Scientist: The target is large ribosomal subunit protein eL30 from Methanosarcinales, with this sequence: MEIDLNKALRKTIRSGKVLIGSNTCLDVVKNNNDLTVVLAANCPAHIRSQIHDSGVPIIEYKGMSVDLGTACGKPFTIATMAIIDPGDSNIMKIFDPEEKEETKEDELLSEEVPGELEG

The starting design is a 94-residue minibinder: GLSPKEMTKIANKVAKEVLKDEGVDDLEAKTKIARVDDKDANDDDFFDNMPNIAPKKNAIEIIKKIEKKIFKELGLTKKDLFVIHIGILVKDKN

The two are predicted to dock like this:
């Protein structure tokens, strides 16, 4: 299932809680645990590596730090940010295995594989 | 051209020109360019030194214009492995 990541990010900012910046993100992943990190495509390599090593869920944002910052409605570029509370957004559905396995239930419900429905 | 420091100098000049063209005399921009794999590519020192962050209204369009003009002036594309840090600040309050 595809989500509109930019809209989800904006809603996360408005209704949830995020922390922004590479140092802040590296610090919180050391002490926690139950958060998600968003990395821009041009996130510096050593920051990206340390975040990957932390084992937290990672959203790889396809845009550059300019695109991520502006998608979040911020007056600055963002290379790295942490989602503490997704609020009202559906951003966490990007990781939902059941979303990825929607084919299991939706295909059964669809009576027919939506081979035509994809069109 | 070529060092990240030289590119950053040009980027800051470009950012200043964009702000002037936009008529936002109460704002300034800070930029930094680095290669993605450079030690200096971190944004942590950059954001830690950005007091008085500007309101988001005009800044989003201005950031995109700054990035676009920086790529044009330096002959870069988005396929180049550079990170560009841009922040828009309220000028001269403290």

How does it sit on the target?

Colleague: The binder's second helix lays Ile60, Ile63, Lys64 and Glu67 across a patch formed by target Val66, Thr70, Gly73, Pro75 and Phe76. Its second strand runs alongside a target loop, with backbone hydrogen bonds from binder Ile86 to target Thr77 and from binder Ile88 to target Pro75. Binder loop residues also reach target Ser22, Asn23 and the region around Pro44. All the structures and effects we discuss are computed, and none has been confirmed by experiment.

Scientist: What happens with Ala41 to Met, in a binder loop?

Colleague: Predicted affinity is about the same, so the starting design remains the current lead. Alanine rests against target Pro44, whereas the mutant makes a hydrogen bond involving backbone with target His46. Binder Asp43 and Phe47 also pick up contacts around target Gly21, with no net benefit.

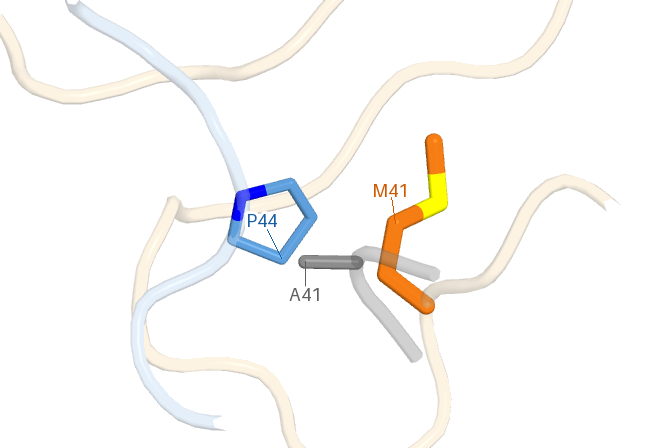
Binder Ala41 to Met beside target Pro44, with the old side chain in gray, the new one in orange and the target in blue. The close-ups each come from a single predicted structure, whose polar contacts are dashed; the discussion ignores those that don't recur across predictions.

Scientist: And binder Phe47 to Ala?

Colleague: There is no real predicted gain or loss. This loop phenylalanine lies against target Phe76, while alanine touches target Ile20 instead. Two aromatic rings in contact can look important, but this pairing appears dispensable.

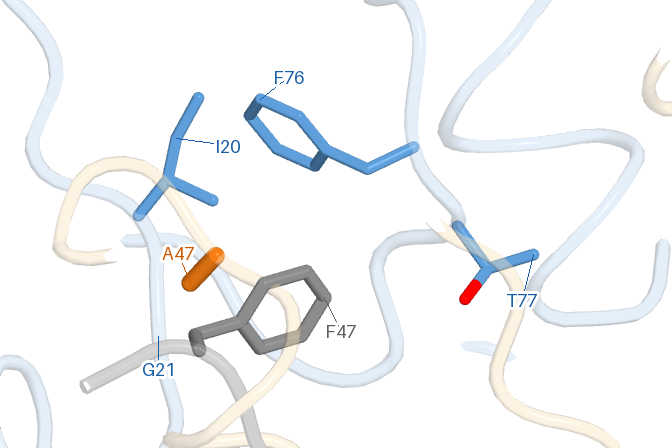
Binder Phe47 to Ala, with target Ile20, Gly21, Phe76 and Thr77.

Scientist: What about Val83 to Glu, in the binder's second strand?

Colleague: It is expected to bind about as well as the current lead. The contact moves from target Asn42 to Pro44, and binder Asp43 gains one with target Gly21. The position seems to accept a charge without profiting from it.

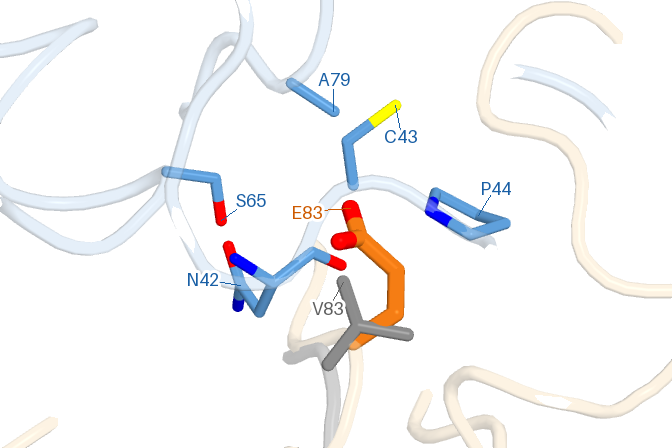
Binder Val83 to Glu, with target Asn42, Cys43, Pro44, Ser65 and Ala79.

Scientist: Glu67 to Lys reverses a charge on the binder's second helix. How does that fare?

Colleague: It is a large predicted loss. Glutamate sits against target Val66, but with lysine the binder cannot be placed reliably on the target. The positive charge may be unwelcome here, though a contact with an uncharged valine doesn't explain why.

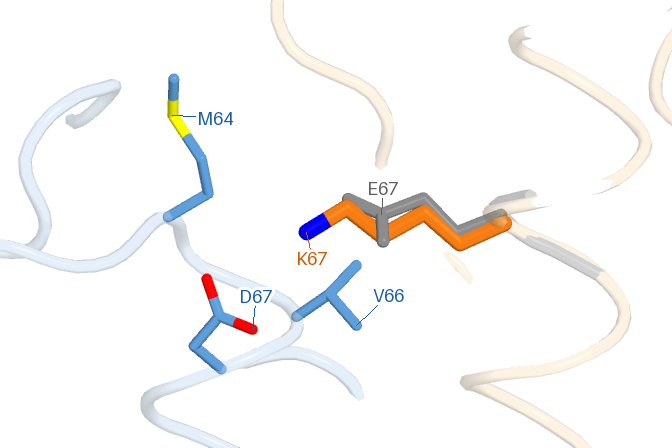
Binder Glu67 to Lys, laid onto the earlier design's pose, with target Met64, Val66 and Asp67.

Scientist: What does Ile88 to Met do in the binder's strand?

Colleague: It leaves predicted affinity essentially unchanged. The hydrogen bond with target Pro75 joins backbone to backbone, and it survives the exchange of one sizeable hydrophobic side chain for another.

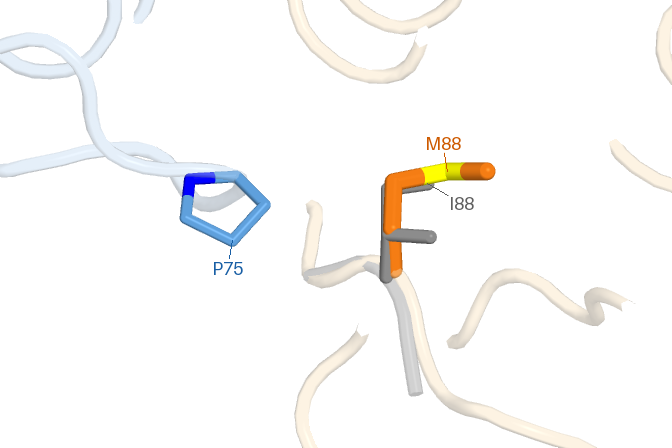
Binder Ile88 to Met beside target Pro75.

Scientist: And Ile86 to Lys, on the same strand?

Colleague: That mutant is expected to be a much weaker binder. Isoleucine both presses against target Thr77 and forms backbone hydrogen bonds with it, while lysine leaves no dependable binding arrangement. Isoleucine branches close to the backbone and favors strands, so a long, flexible, charged replacement may undermine both the packing and the strand's shape.

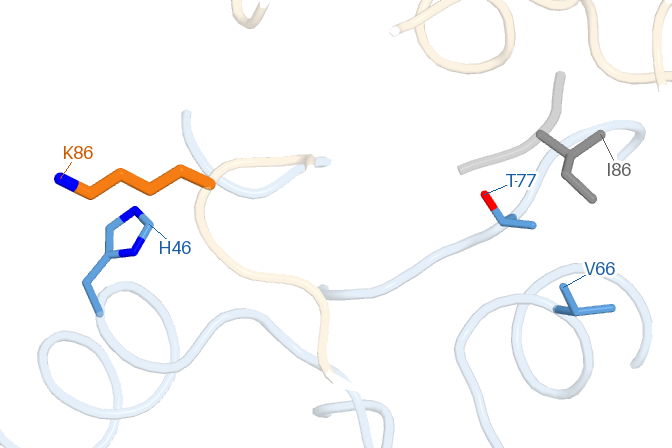
Binder Ile86 to Lys, laid onto the earlier design's pose, with target His46, Val66 and Thr77.

Scientist: How about binder Ile86 to Asn?

Colleague: Predicted affinity is far lower than the current lead's. The fit against target Thr77 gives way to an uncertain placement. Asparagine is neutral and near isoleucine in size, so charge alone cannot explain this position's sensitivity. Its polarity and weaker preference for strands are plausible causes.

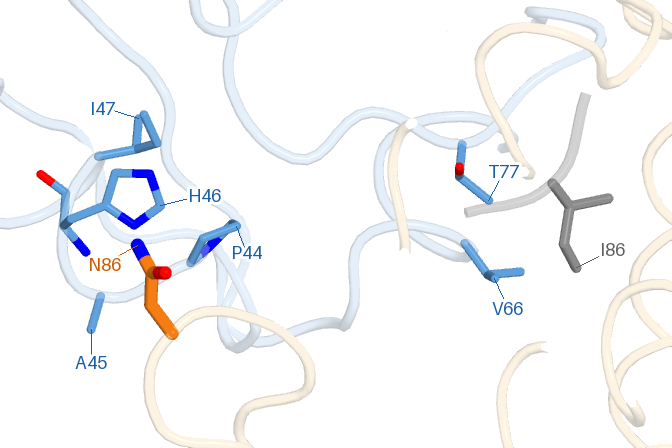
Binder Ile86 to Asn, laid onto the earlier design's pose, with target residues including His46, Val66 and Thr77.

Scientist: What comes of binder Ile88 to Ala?

Colleague: A large predicted loss, with no well-defined complex. Alanine could in principle make the same backbone bond to target Pro75, so that contact doesn't account for it. Since methionine is tolerated, I infer that side-chain bulk helps hold this part of the strand in position.

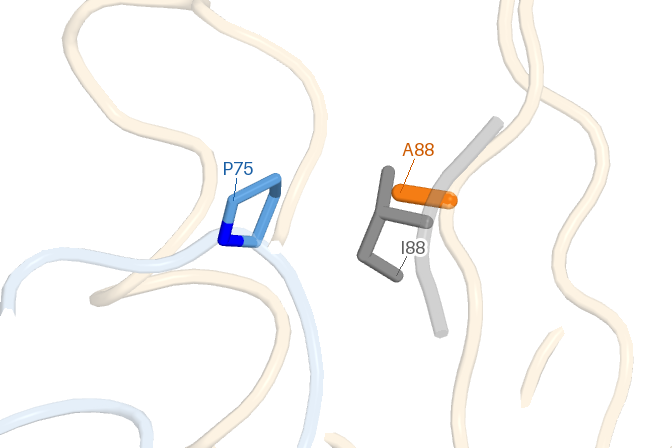
Binder Ile88 to Ala, laid onto the earlier design's pose, beside target Pro75.

Scientist: And Lys56 to Tyr, in a binder loop?

Colleague: It is a comparable predicted binder. Tyrosine keeps lysine's contact with target Gly73 and also reaches target Arg10. Aromatic rings can interact favorably with arginine, but no advantage shows here, and the starting design is still the current lead.

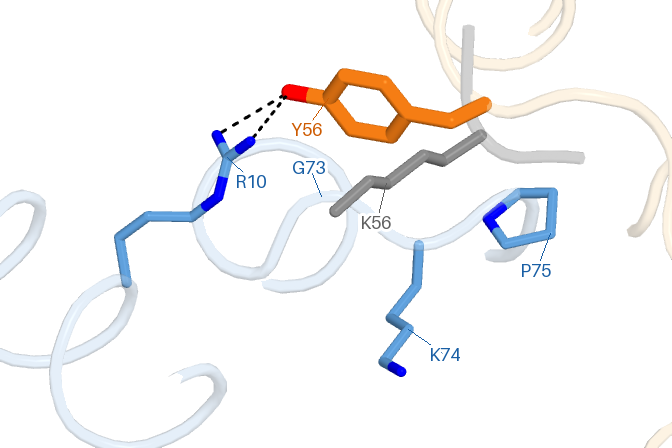
Binder Lys56 to Tyr, with target Arg10, Gly73, Lys74 and Pro75.

Scientist: What about binder Ile86 to Trp?

Colleague: It is a far poorer predicted binder. Where isoleucine sits against target Thr77, tryptophan yields no trustworthy arrangement. Hydrophobic character alone seems insufficient. Taken with lysine and asparagine, this suggests a need for isoleucine's compact, branched, nonpolar shape.

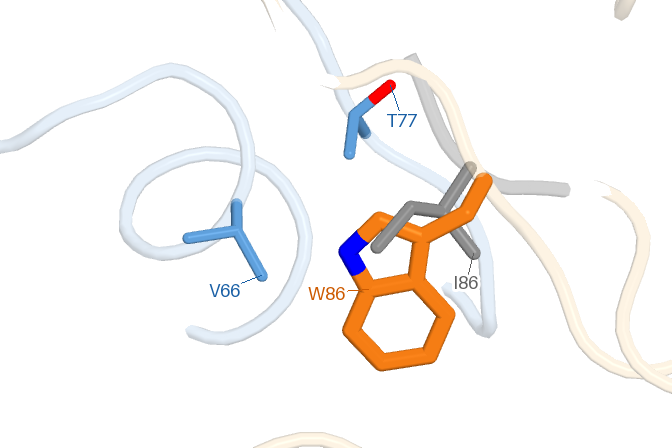
Binder Ile86 to Trp, with target Val66 and Thr77.

Scientist: How does binder Glu67 to Tyr compare?

Colleague: Predicted affinity holds roughly level. Tyrosine lies against target Val66 as glutamate does. Elsewhere, binder Ile63 loses touch with that valine and binder Phe47 meets target Ile20. A negative charge is apparently optional at binder position 67, so the loss with lysine probably reflects something lysine introduces.

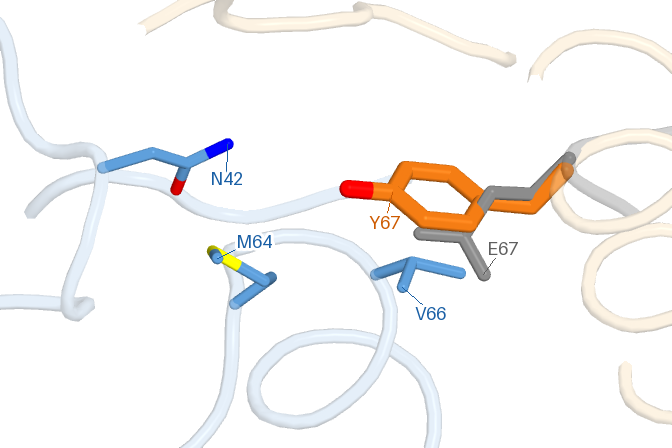
Binder Glu67 to Tyr, with target Asn42, Met64 and Val66.

Scientist: And Ile63 to Met, a turn away on that helix?

Colleague: That is a large predicted gain, and the mutant becomes the current lead. Methionine keeps isoleucine's contacts with target Val66, Pro75 and Phe76 and extends to Thr77. Binder Ile60 also gains contact with target Lys74 and Pro75. The longer, unbranched side chain probably molds itself to this largely nonpolar patch and lets the helix settle more snugly.

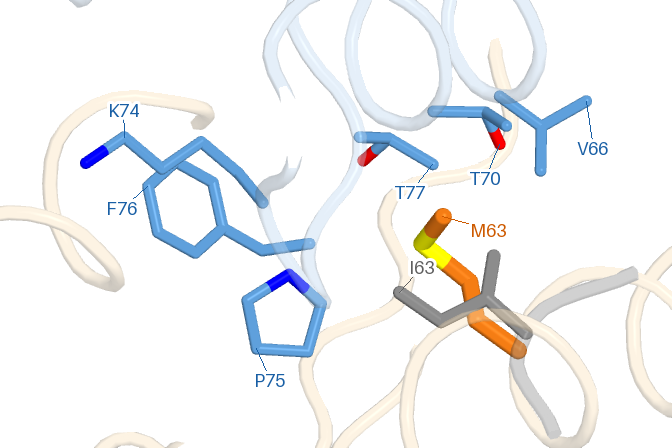
Binder Ile63 to Met, with target Val66, Thr70, Lys74, Pro75, Phe76 and Thr77.

Scientist: Starting from that lead, what does binder Met63 to His do?

Colleague: Predicted affinity falls sharply, so methionine stays. Its fit across target Val66, Pro75, Phe76 and Thr77 is replaced by a complex too uncertain to interpret. A rigid, polar ring is likely a poor match for a surface that suits a flexible, nonpolar chain.

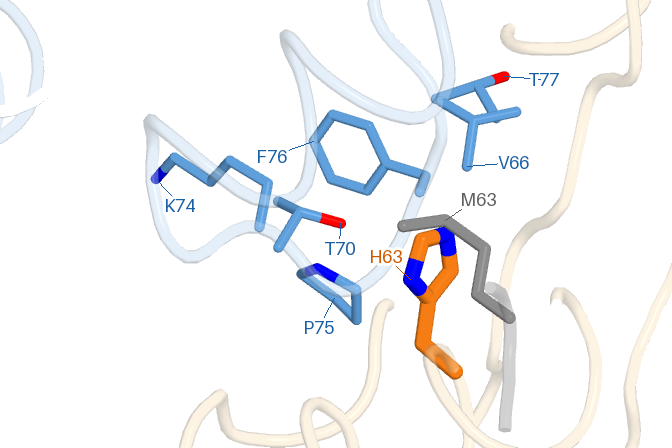
Binder Met63 to His, with target Val66, Thr70, Lys74, Pro75, Phe76 and Thr77.

Scientist: What about Ile60 to Glu, on the same helix?

Colleague: It is expected to be a weaker binder than the current lead. Isoleucine spans target Thr70, Gly73, Lys74 and Pro75, while glutamate retains only Thr70, and binder Met63 loses target Val66. One might expect glutamate to pair with target Lys74, but no such pairing appears. Nonpolar coverage of the loop seems more useful.

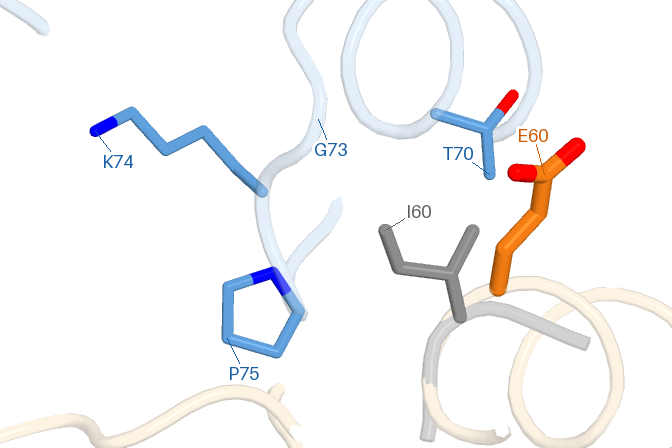
Binder Ile60 to Glu, with target Thr70, Gly73, Lys74 and Pro75.

Scientist: And binder Ala41 to Asp?

Colleague: Predicted binding is much the same, and the change is not carried forward. Alanine's packing against target Pro44 becomes a glancing contact with Pro44 and His46. Binder Asp38 and Lys39 gain hydrogen bonds involving backbone with that histidine. As with methionine here, new bonds to target His46 bring no evident benefit.

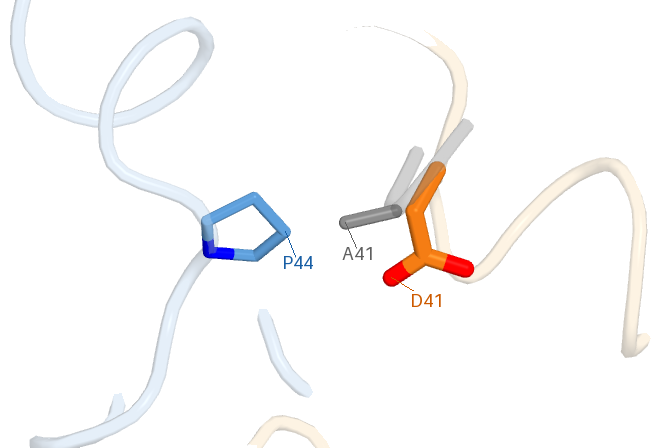
Binder Ala41 to Asp beside target Pro44.

Scientist: What happens with Asp43 to Glu, nearby in the binder?

Colleague: Predicted affinity is higher, and this mutant becomes the current lead. Aspartate hydrogen-bonds to target Ser22 in the starting design, but has no consistent target contact once binder Met63 is present. Glutamate nestles against Ser22 and forms hydrogen bonds with it, including to its backbone. The extra methylene probably gives the same charge the reach it needs. Farther away, binder Lys79 and Asp80 meet target Met64, and binder Ile84 gains a backbone hydrogen bond with target Thr77, so the benefit may not be entirely local.

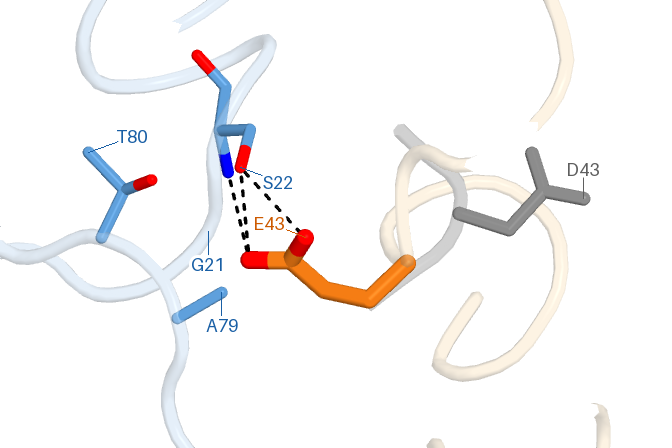
Binder Asp43 to Glu, with target Gly21, Ser22, Ala79 and Thr80.

Scientist: Which design comes out best overall?

Colleague: The one carrying Ile63 to Met and Asp43 to Glu. It is a far better predicted binder than the starting design, and its interface is modelled with confidence. Its sequence is: GLSPKEMTKIANKVAKEVLKDEGVDDLEAKTKIARVDDKDANEDDFFDNMPNIAPKKNAIEIMKKIEKKIFKELGLTKKDLFVIHIGILVKDKN

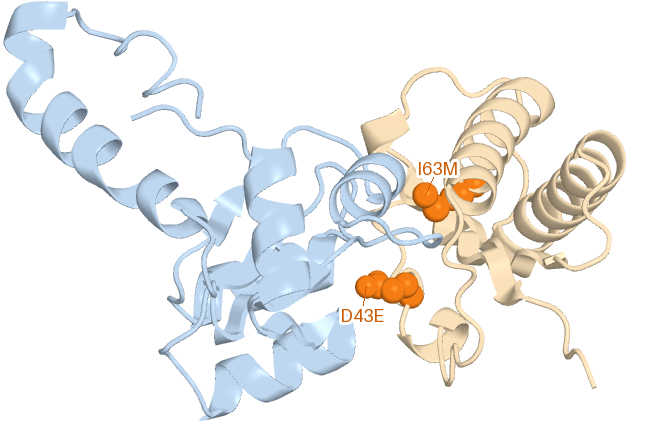
The whole final complex, with the target in pale blue, the binder in pale orange and the changed binder side chains, Glu43 and Met63, as orange spheres.

Scientist: So what does this target want from a binder?

Colleague: The predictions favor nonpolar side chains over target Val66, Thr70 and the loop from Gly73 to Thr77, supplied by a flexible methionine at binder position 63 and isoleucine at 60. They also favor a strand bonded through its backbone to target Pro75 and Thr77, with isoleucine at binder position 86 and a substantial hydrophobic residue, isoleucine or methionine, at 88. Alongside Met63, glutamate at binder position 43 is preferred for reaching target Ser22.

On the binder, they argue against histidine at 63, glutamate at 60, alanine at 88, and lysine, asparagine or tryptophan at 86. Position 67 accepts glutamate or tyrosine but fares badly with lysine. The changes tried at 41, 47, 56 and 83 make little difference, even when they add contacts. What the predictions reward most is a close, nonpolar fit around target Pro75, Phe76 and Thr77.